Target, a prolyl 4-hydroxylase alpha subunit Fe(2+) 2OG dioxygenase domain-containing protein from Magnetovibrio sp.: MYDFHKDYLKQFPFLASILPRVDLSSFNIQRYLSGGHFKQEHTERTSIVNSFRVLVWMTYLNDVIDGGCTTFAHQNLKVKPTKGKTLIWPAEWTHSHTGDVLNTGKKYIITGWMHFPHDSNSK
Starting binder, a 74-residue minibinder: GDVLILNVKIPLADVADALGRFSFDPGGVGDPETQRRRVRAALVRVVERTRNDPTPSKRELRELAREAIEALDR

In silico complex, binder last:
Amino acid sequence: MYDFHKDYLKQFPFLASILPRVDLSSFNIQRYLSGGHFKQEHTERTSIVNSFRVLVWMTYLNDVIDGGCTTFAHQNLKVKPTKGKTLIWPAEWTHSHTGDVLNTGKKYIITGWMHFPHDSNSK
Amino acid sequence: GDVLILNVKIPLADVADALGRFSFDPGGVGDPETQRRRVRAALVRVVERTRNDPTPSKRELRELAREAIEALDR
């Protein structure tokens, strides 16, 4: 858990100064059948209710042959699902993304958040 | 429809341990076999923690977790 956070912080020293610790609380398991998609462009921090989300993480659980990529329009990046591949990105609008249509087979992923501590007395 | 999304609220240290090397860039790649094993262990934990729960939502989550384990094992 915190080893991932520490490795990420090595790239971003300023982030280490303001967020030395993150909490993990939940994740989603997702299954896509052929024709399935999440084409609504989205990001994970969109309001006060989810403003505590700092990073998103995702692991692909199986190889996908055709379609089903994760597309980040602002990065001009399309990520092909391969078993065990894990992505981490900021929960900000700069990294809005879509789940492309799955053309054949099935796609399984898990995805969750690293966020500000849930302590109501956070300083 | 064609998409099923179920949330796991159980604290899952095994999932955090399953995250291998990170890339800040979304195109980054960790060690897939290490990640597969760690994620598999986390999914097994979900099945175990829901094994005796008869509620429909927990049954659905348990079934999806089993499907995901099978996908990892193929």

The target belongs to a family of enzymes that use iron and 2-oxoglutarate. The binder lies along the target strand running from Phe27 to Leu33, its own first strand (residues 3 to 8) pairing with it backbone to backbone. Beside that strand is a greasy surface formed by the target's Phe4, Leu24, Trp57, Leu61, Ile110 and Met114, which faces the binder's helices 1 and 2. Helix 3 runs past the target's Arg31 and Tyr108, where binder Glu67 forms a salt bridge with Arg31. Target Lys83 and Lys85 add positive charge at the rim.

Every structure and every binding effect described here is a computed prediction, not a laboratory measurement.

## Leu19→Gly with Gln35→Arg

The first candidate changes helix 1 and helix 2 together, and the pair is predicted to impair binding relative to the starting design, which stays the running best. Binder Leu19 packs against target Phe4 and Trp57; Gly19 has no side chain to do so and makes no lasting contact. Gln35 touches target Gly84 and hydrogen-bonds to Thr86, whereas Arg35 leans on Phe4 instead. The binder also shifts, and Phe22 loses target Ile88 and Met114. Lost greasy surface at position 19 probably contributes, though the two changes are not separated.

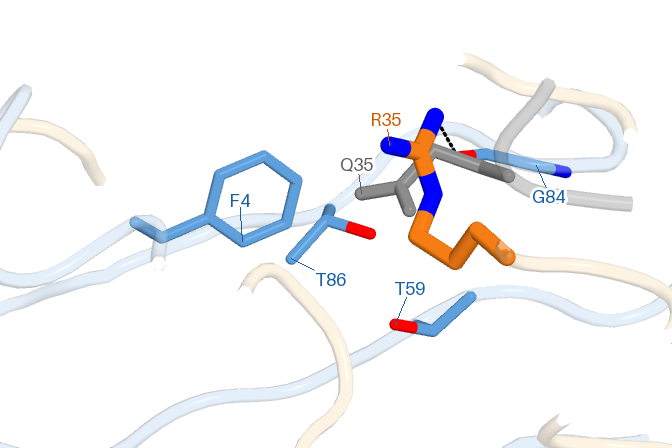
Gln35→Arg on the binder (old side chain gray, new one orange) near the target's Phe4, Thr59, Gly84 and Thr86 (blue). Each close-up shows one of several predicted models, with close polar atoms joined by dashes; only those that persist from model to model count as bonds in the text.

## Ser23→Leu with Arg36→Ala

This candidate puts a greasy residue on helix 1 and trims a charged one on helix 2. It is predicted to improve binding, and both changes carry forward in the new running best. Ser23 makes no steady contact with the target; Leu23 packs on target Trp57 and Met114. Arg36 rests on Lys83, while Ala36 only grazes Lys83 and Gly84. A likely reason is that leucine suits the greasy patch and the loss of Arg36 removes a positive charge from beside a lysine. The pose moves too, and binder Ile10 gains a backbone hydrogen bond with target Ser25.

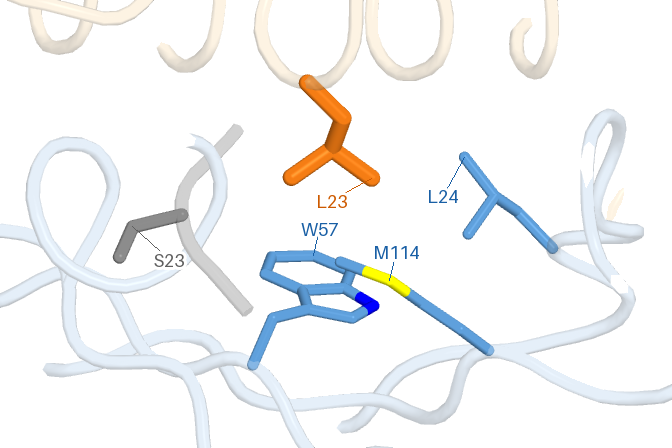
Ser23→Leu near the target's Leu24, Trp57 and Met114, with the old binder laid onto the new pose.

## Gly30→Val with Ala68→Tyr

One change sits in the loop before helix 2, the other on helix 3. Together they are expected to hurt binding badly, so the running best stands. Gly30 gives up a backbone hydrogen bond to target Tyr2, and Val30 packs on Thr86. Ala68 lightly touches target Ile29, Leu61 and Tyr108; Tyr68 packs on all three plus Gln30 and Arg31, and its side chain hydrogen-bonds to the backbone of those last two. Elsewhere, Ile10 loses its bond with Ser25 and Leu43 leaves Ile29. The many new contacts at Tyr68 do not account for so large a loss.

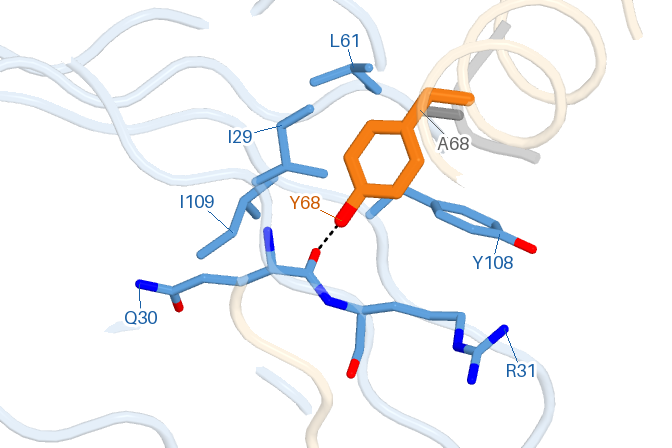
Ala68→Tyr on helix 3 near the target's Ile29, Gln30, Arg31, Leu61, Tyr108 and Ile109.

## Lys9→Leu, Ala68→Gly and Arg74→Lys

These changes touch the loop after strand 1, helix 3 and the C-terminus. The trio is predicted to impair binding by a wide margin, and none of it is kept. Lys9 only brushes target Ser25 and Ser26, and Leu9 reaches neither. Gly68 retains faint contact with Leu61 and Tyr108. Arg74 hydrogen-bonds through its backbone to Lys83, a bond Lys74 lacks. The pose shifts, costing Asn7 its bond to the backbone of target Phe27 and Ile10 its bond with Ser25. These scattered losses fit the direction of the result, but no single change can be blamed.

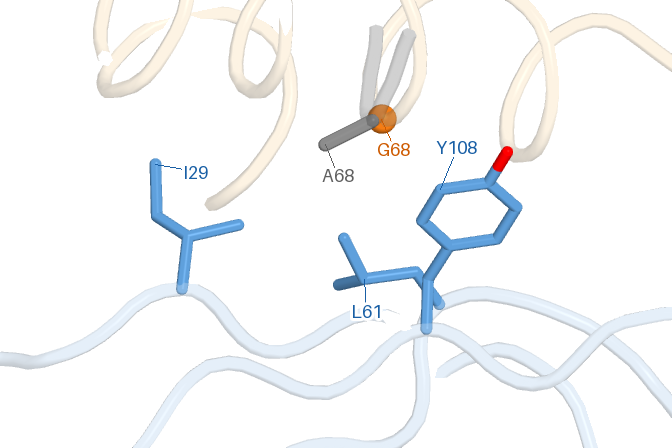
Ala68→Gly on helix 3 near the target's Ile29, Leu61 and Tyr108.

## Val8→Tyr, Val29→Leu and Leu72→Val

Here a strand residue, a loop residue and a helix 3 residue change at once. A large loss of binding is predicted, leaving the running best in place. Val8 pairs with target Phe27 through the backbone and packs on Phe27 and Ile29. Tyr8 keeps the pairing but neither packing contact, perhaps because its larger ring fits poorly there. Leu29 no longer touches Tyr2, while Val72 keeps both the packing on Leu61 and the backbone bond to Lys83. Binder Ile5 also leaves target Phe38.

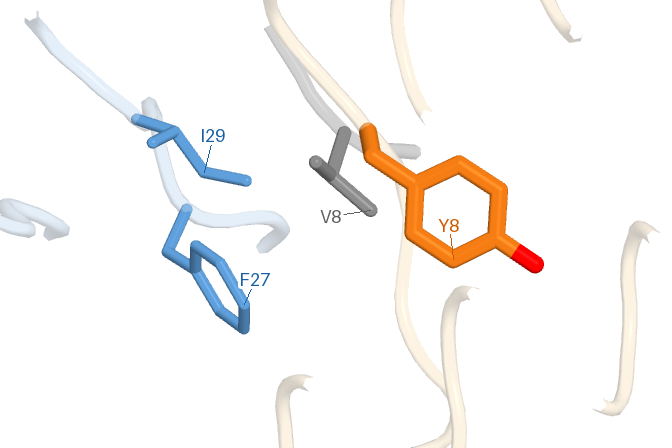
Val8→Tyr on the binder's first strand near the target's Phe27 and Ile29.

## Val29→Ala, Leu64→Phe and Ala68→Arg

The loop changes once and helix 3 twice. This candidate is expected to hurt binding severely; the running best is unchanged. Before the changes, Val29 packs on target Tyr2, Leu64 on Ile29 and Arg31, and Ala68 lies lightly against Ile29, Leu61 and Tyr108. Afterwards the modelled complex is too uncertain for its contacts to be read, so the loss cannot be traced to a particular side chain.

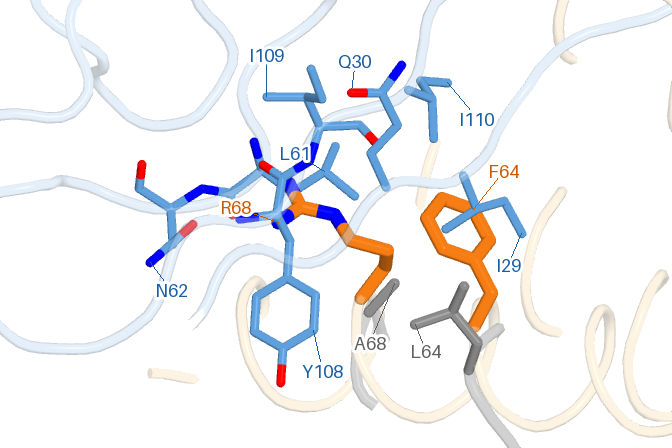
Leu64→Phe and Ala68→Arg, laid onto the earlier design's pose, near the target's Ile29, Gln30, Leu61, Asn62, Tyr108, Ile109 and Ile110.

## Ala71→Lys with Arg74→Glu

Both changes lie near the end of the binder, and together they are predicted to impair binding. The running best holds. Ala71 packs on target Tyr108; Lys71 keeps that contact and adds Asn62. Arg74 loses its backbone bond to Lys83, and Glu74 only skims that lysine despite its opposite charge. Leu64 regains Tyr108, but Ile5 leaves Phe38. The gains and losses are mixed and do not clearly explain the result.

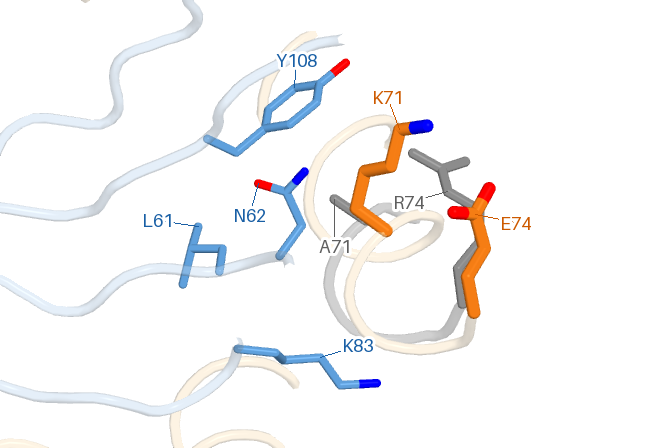
Ala71→Lys and Arg74→Glu near the target's Leu61, Asn62, Lys83 and Tyr108.

## Asp2→Glu, Ile10→Ser and Gly30→Glu

Three loop positions change, and binding is predicted to stay about the same, so the candidate does not replace the running best. Glu2 keeps the backbone pairing with target Leu33, trading contact with Gly35 and Gly36 for packing on Leu33. Ser10 loses the backbone bond with Ser25 and most of the packing around it. Glu30 loses the backbone bond to Tyr2. Since the overall prediction hardly moves, these loop contacts probably matter little, unless one change offsets another.

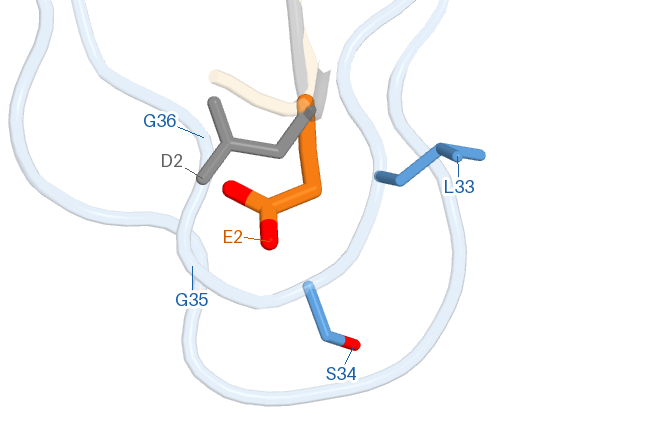
Asp2→Glu at the start of the binder near the target's Leu33, Ser34, Gly35 and Gly36.

## Leu4→Ser with Leu72→Lys

Two leucines, one on strand 1 and one on helix 3, become polar. The prediction is a severe loss, and the running best remains. Leu4 pairs with target Arg31 through the backbone and packs on it; Leu72 packs on Leu61 and hydrogen-bonds through its backbone to Lys83. The changed complex is not modelled reliably enough to show what replaces these contacts. Losing greasy surface at both places is a plausible cause, and Lys72 would also bring positive charge close to Lys83.

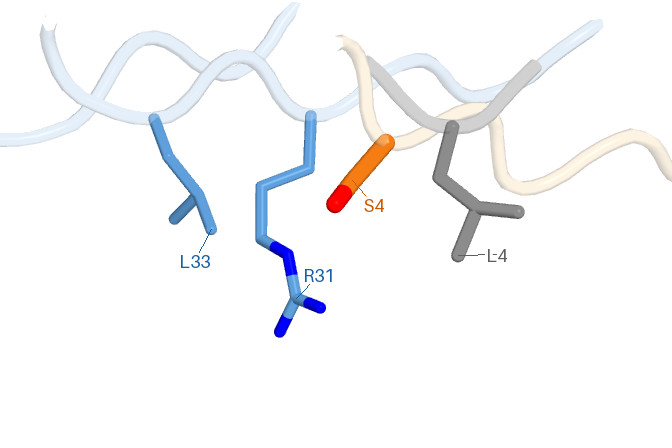
Leu4→Ser on the binder's first strand near the target's Arg31 and Leu33.

## Leu6→Met with Gly30→Asn

A strand residue and a loop residue change, with no real difference predicted. The running best is retained. Leu6 pairs through its backbone with target Ile29, whereas Met6 pairs with Arg31 and packs on it. Asn30 gives up the bond to Tyr2 but packs on Asp3 and Phe4. Leu64 gains Tyr108 as Ile5 loses Phe38. Leucine and methionine are both greasy and similar in size, which may be why the exchange is tolerated.

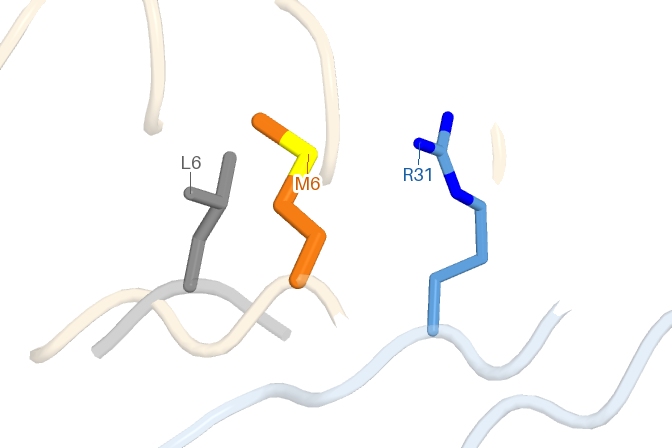
Leu6→Met near the target's Arg31, with the old binder laid onto the new pose.

## Phe22→Leu with Ala42→Leu

This pair alters one greasy residue on helix 1 and enlarges another on helix 2. Binding is predicted to improve, and both changes join the running best. Phe22 barely meets target Thr86, while Leu22 packs on Trp57. Ala42 makes no steady contact, and Leu42 reaches Phe27. Val29 now packs on His5, and Gln35 regains Gly84 and its hydrogen bond to Thr86. The likeliest reason is better greasy contact from both leucines, though their shares are unknown.

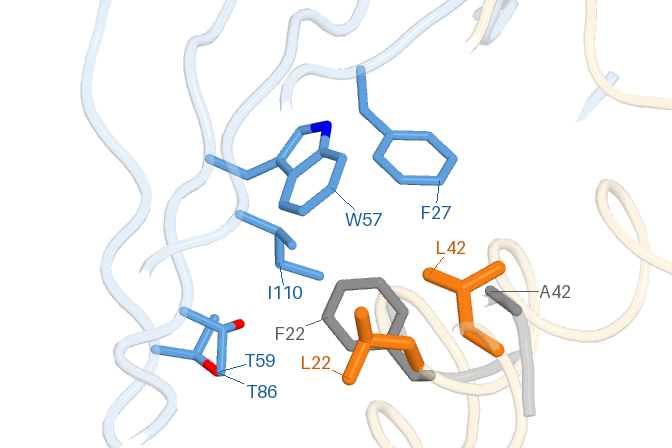
Phe22→Leu and Ala42→Leu near the target's Phe27, Trp57, Thr59, Thr86 and Ile110.

## Pro26→Ala with Gln35→Phe

A loop proline and a helix 2 glutamine are replaced, with an almost level prediction; neither change is adopted. Ala26 touches target Lys6 as slightly as Pro26 touches His5. Phe35 packs on Thr86 but loses Gly84 and the hydrogen bond. Leu12 gains Phe27 and Ala16 gains Leu24, while Leu23 and Phe24 both lose Leu24. These exchanges seem to balance: the aromatic ring offers packing in place of glutamine's polar bond.

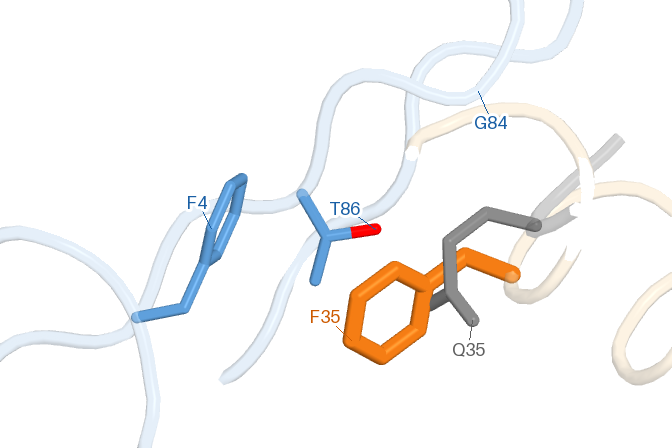
Gln35→Phe on helix 2 near the target's Phe4, Gly84 and Thr86.

## Leu4→Ile, Leu19→Met and Arg74→Gly

Changes on strand 1, helix 1 and the C-terminus are together expected to hurt binding, and the running best is kept. Ile4 pairs with target Leu33 instead of Arg31 and no longer packs on Arg31. Met19 exchanges Leu24 and Trp57 for Phe27. Gly74 grazes Lys83 much as Arg74 does. Val29 also loses His5. The lost packing at positions 4 and 19 fits the decline, without showing which matters more.

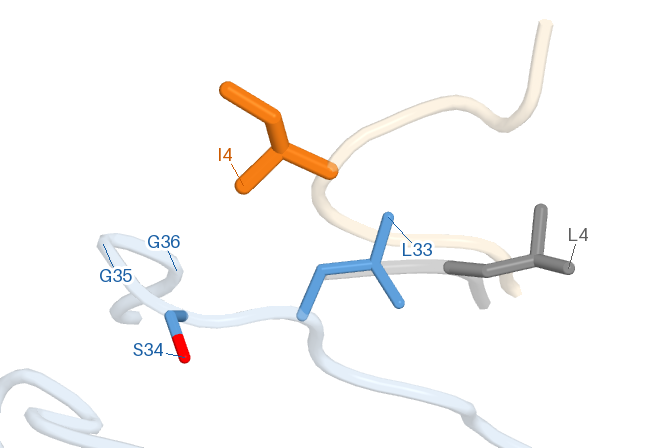
Leu4→Ile near the target's Leu33, Ser34, Gly35 and Gly36, with the old binder laid onto the new pose.

## Leu4→Phe with Leu72→Ala

The strand leucine grows and the helix 3 leucine shrinks. This candidate is predicted to impair binding drastically, so the running best survives. Leu4 has its backbone pairing and packing with target Arg31, and Leu72 its packing on Leu61 and backbone bond to Lys83. The new complex is again too uncertain to compare. Alanine offers less greasy surface to Leu61, which may contribute, but the part played by Phe4 in the binder stays unresolved.

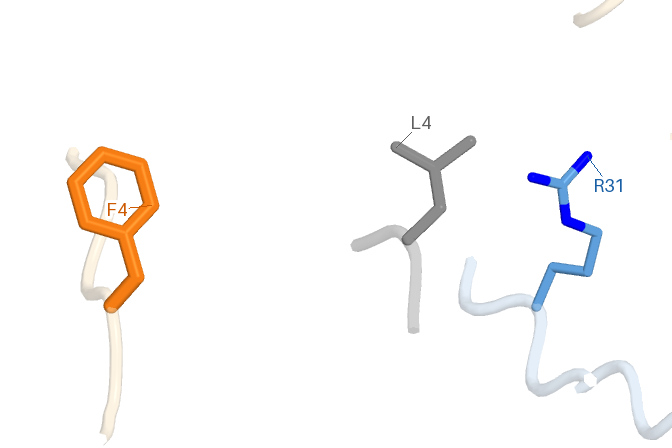
Leu4→Phe, laid onto the earlier design's pose, near the target's Arg31.

## Asn7→Leu, Val29→His and Leu61→Tyr

Strand 1, the loop before helix 2 and helix 3 each change. The trio is expected to help, and all three changes enter the running best. Asn7 hydrogen-bonds to target Ser26 and Asn28 and to the backbone of Phe27; Leu7 gives up those bonds and packs on Ser26. His29 exchanges His5 for Phe4, a plausible match between aromatic rings. Tyr61 brushes Ile29 as lightly as Leu61 does. Binder Val46 gains Phe27. The contacts do not show why losing the bonds at position 7 is affordable.

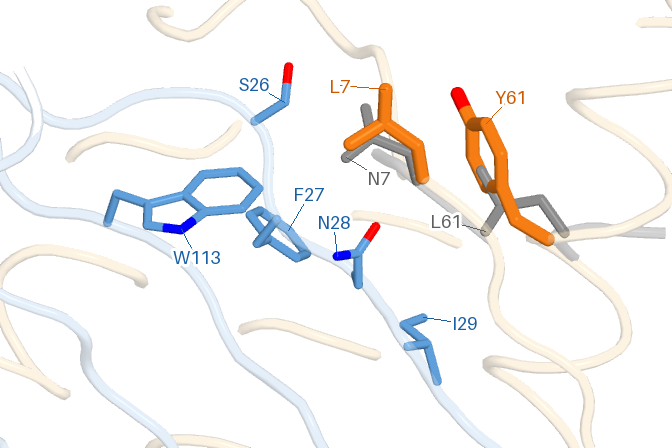
Asn7→Leu and Leu61→Tyr near the target's Ser26, Phe27, Asn28, Ile29 and Trp113.

## Ile5→Tyr with His29→Asn

A strand isoleucine and the loop histidine change, and binding is predicted to suffer. The running best keeps its original residues. Ile5 packs on target Asn28, Gln30 and Phe38; Tyr5 holds none of them steadily. His29 packs on Phe4, and Asn29 does not. Asp2 also loses Gly36. The missing contacts at both positions offer a reasonable explanation, but the pair cannot be divided.

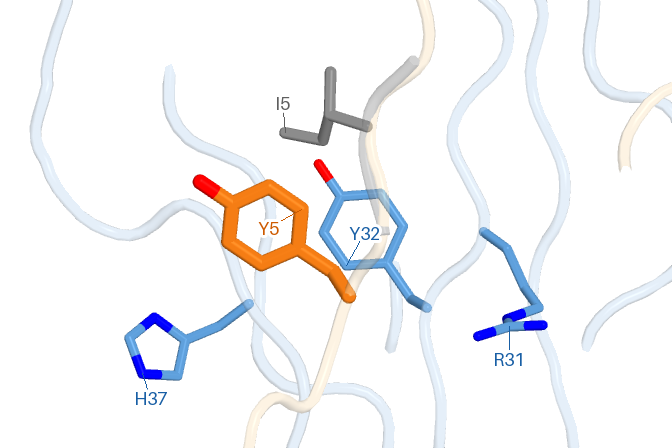
Ile5→Tyr near the target's Arg31, Tyr32 and His37, with the old binder laid onto the new pose.

## Leu4→Met with Pro26→Leu

This candidate changes strand 1 and the loop between helix 1 and helix 2. It is expected to hurt binding greatly and is not carried forward. Met4 keeps both the pairing with target Arg31 and the packing on it. Leu26 even adds Thr86 and Ile88, while Leu7 gains Trp113 and Leu23 gains Phe4. Against that, Phe24 loses Val22 and Leu24, and Leu72 loses its packing on Lys83. The visible contacts do not explain a drop of this size.

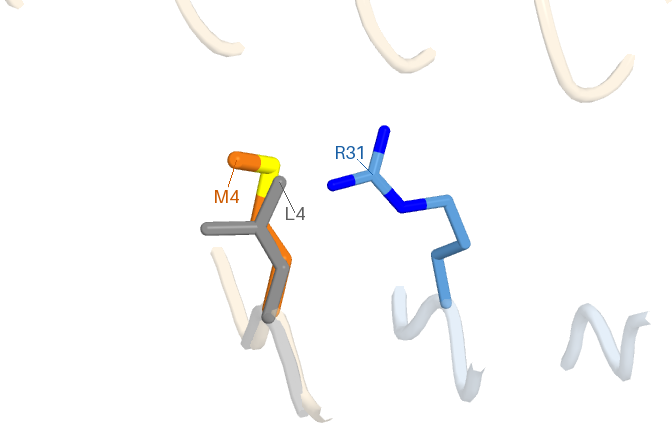
Leu4→Met on the binder's first strand near the target's Arg31.

## The final design

The overall best is the candidate that brought in Leu7, His29 and Tyr61, on top of Leu23, Ala36, Leu22 and Leu42. It is predicted to bind far better than the starting design.

Final binder: GDVLILLVKIPLADVADALGRLLFDPGGHGDPETQARRVRALLVRVVERTRNDPTPSKREYRELAREAIEALDR

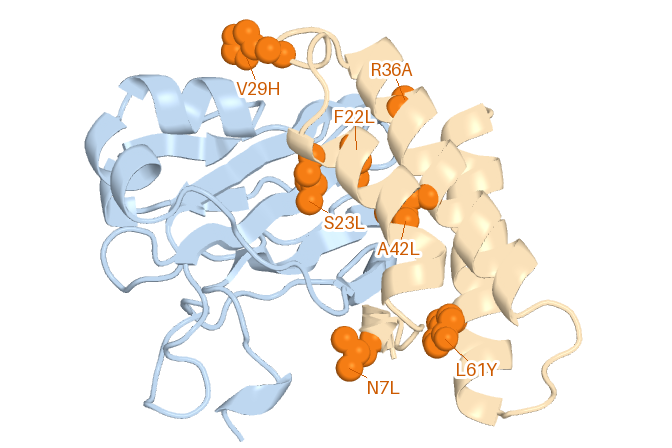
The whole final complex, with the target pale blue, the binder pale orange and the side chains that differ from the start shown as orange spheres.

## What this target wants from a binder

The predictions favor a binder strand that pairs with target residues 27 to 33. Keep leucine at position 4: serine, isoleucine, phenylalanine and methionine all accompany losses, although always alongside other changes. Isoleucine at 5 and valine at 8 also look worth keeping, since tyrosine at either gives up packing in a losing combination. Position 6 appears to accept leucine or methionine.

On helices 1 and 2, the predictions favor greasy side chains facing target Leu24, Phe27, Trp57, Leu61 and Met114. Leucines at 19, 22, 23 and 42 fit this pattern, and Val39 and Leu43 serve the same surface. At 35, glutamine and phenylalanine come out nearly level, while arginine appears in a losing pair. Beside Lys83, alanine at 36 is preferred to arginine in the one pair that tests it.

On helix 3, retain Glu67 for its salt bridge with Arg31, though no candidate tests it. Leave Leu72 and Ala68 alone: every replacement tried comes with a large loss, but never in isolation. Ala71 and Arg74 also have no favorable replacement so far.

In the loops, histidine at 29 is favored, with leucine, alanine and asparagine all found in losing combinations. Position 30 tolerates glutamate or asparagine, and 26 tolerates alanine; valine at 30 and leucine at 26 belong to badly losing pairs. Above all, avoid judging a change by added contacts alone, because Tyr68 and Leu26 both gain them in candidates predicted to bind far worse.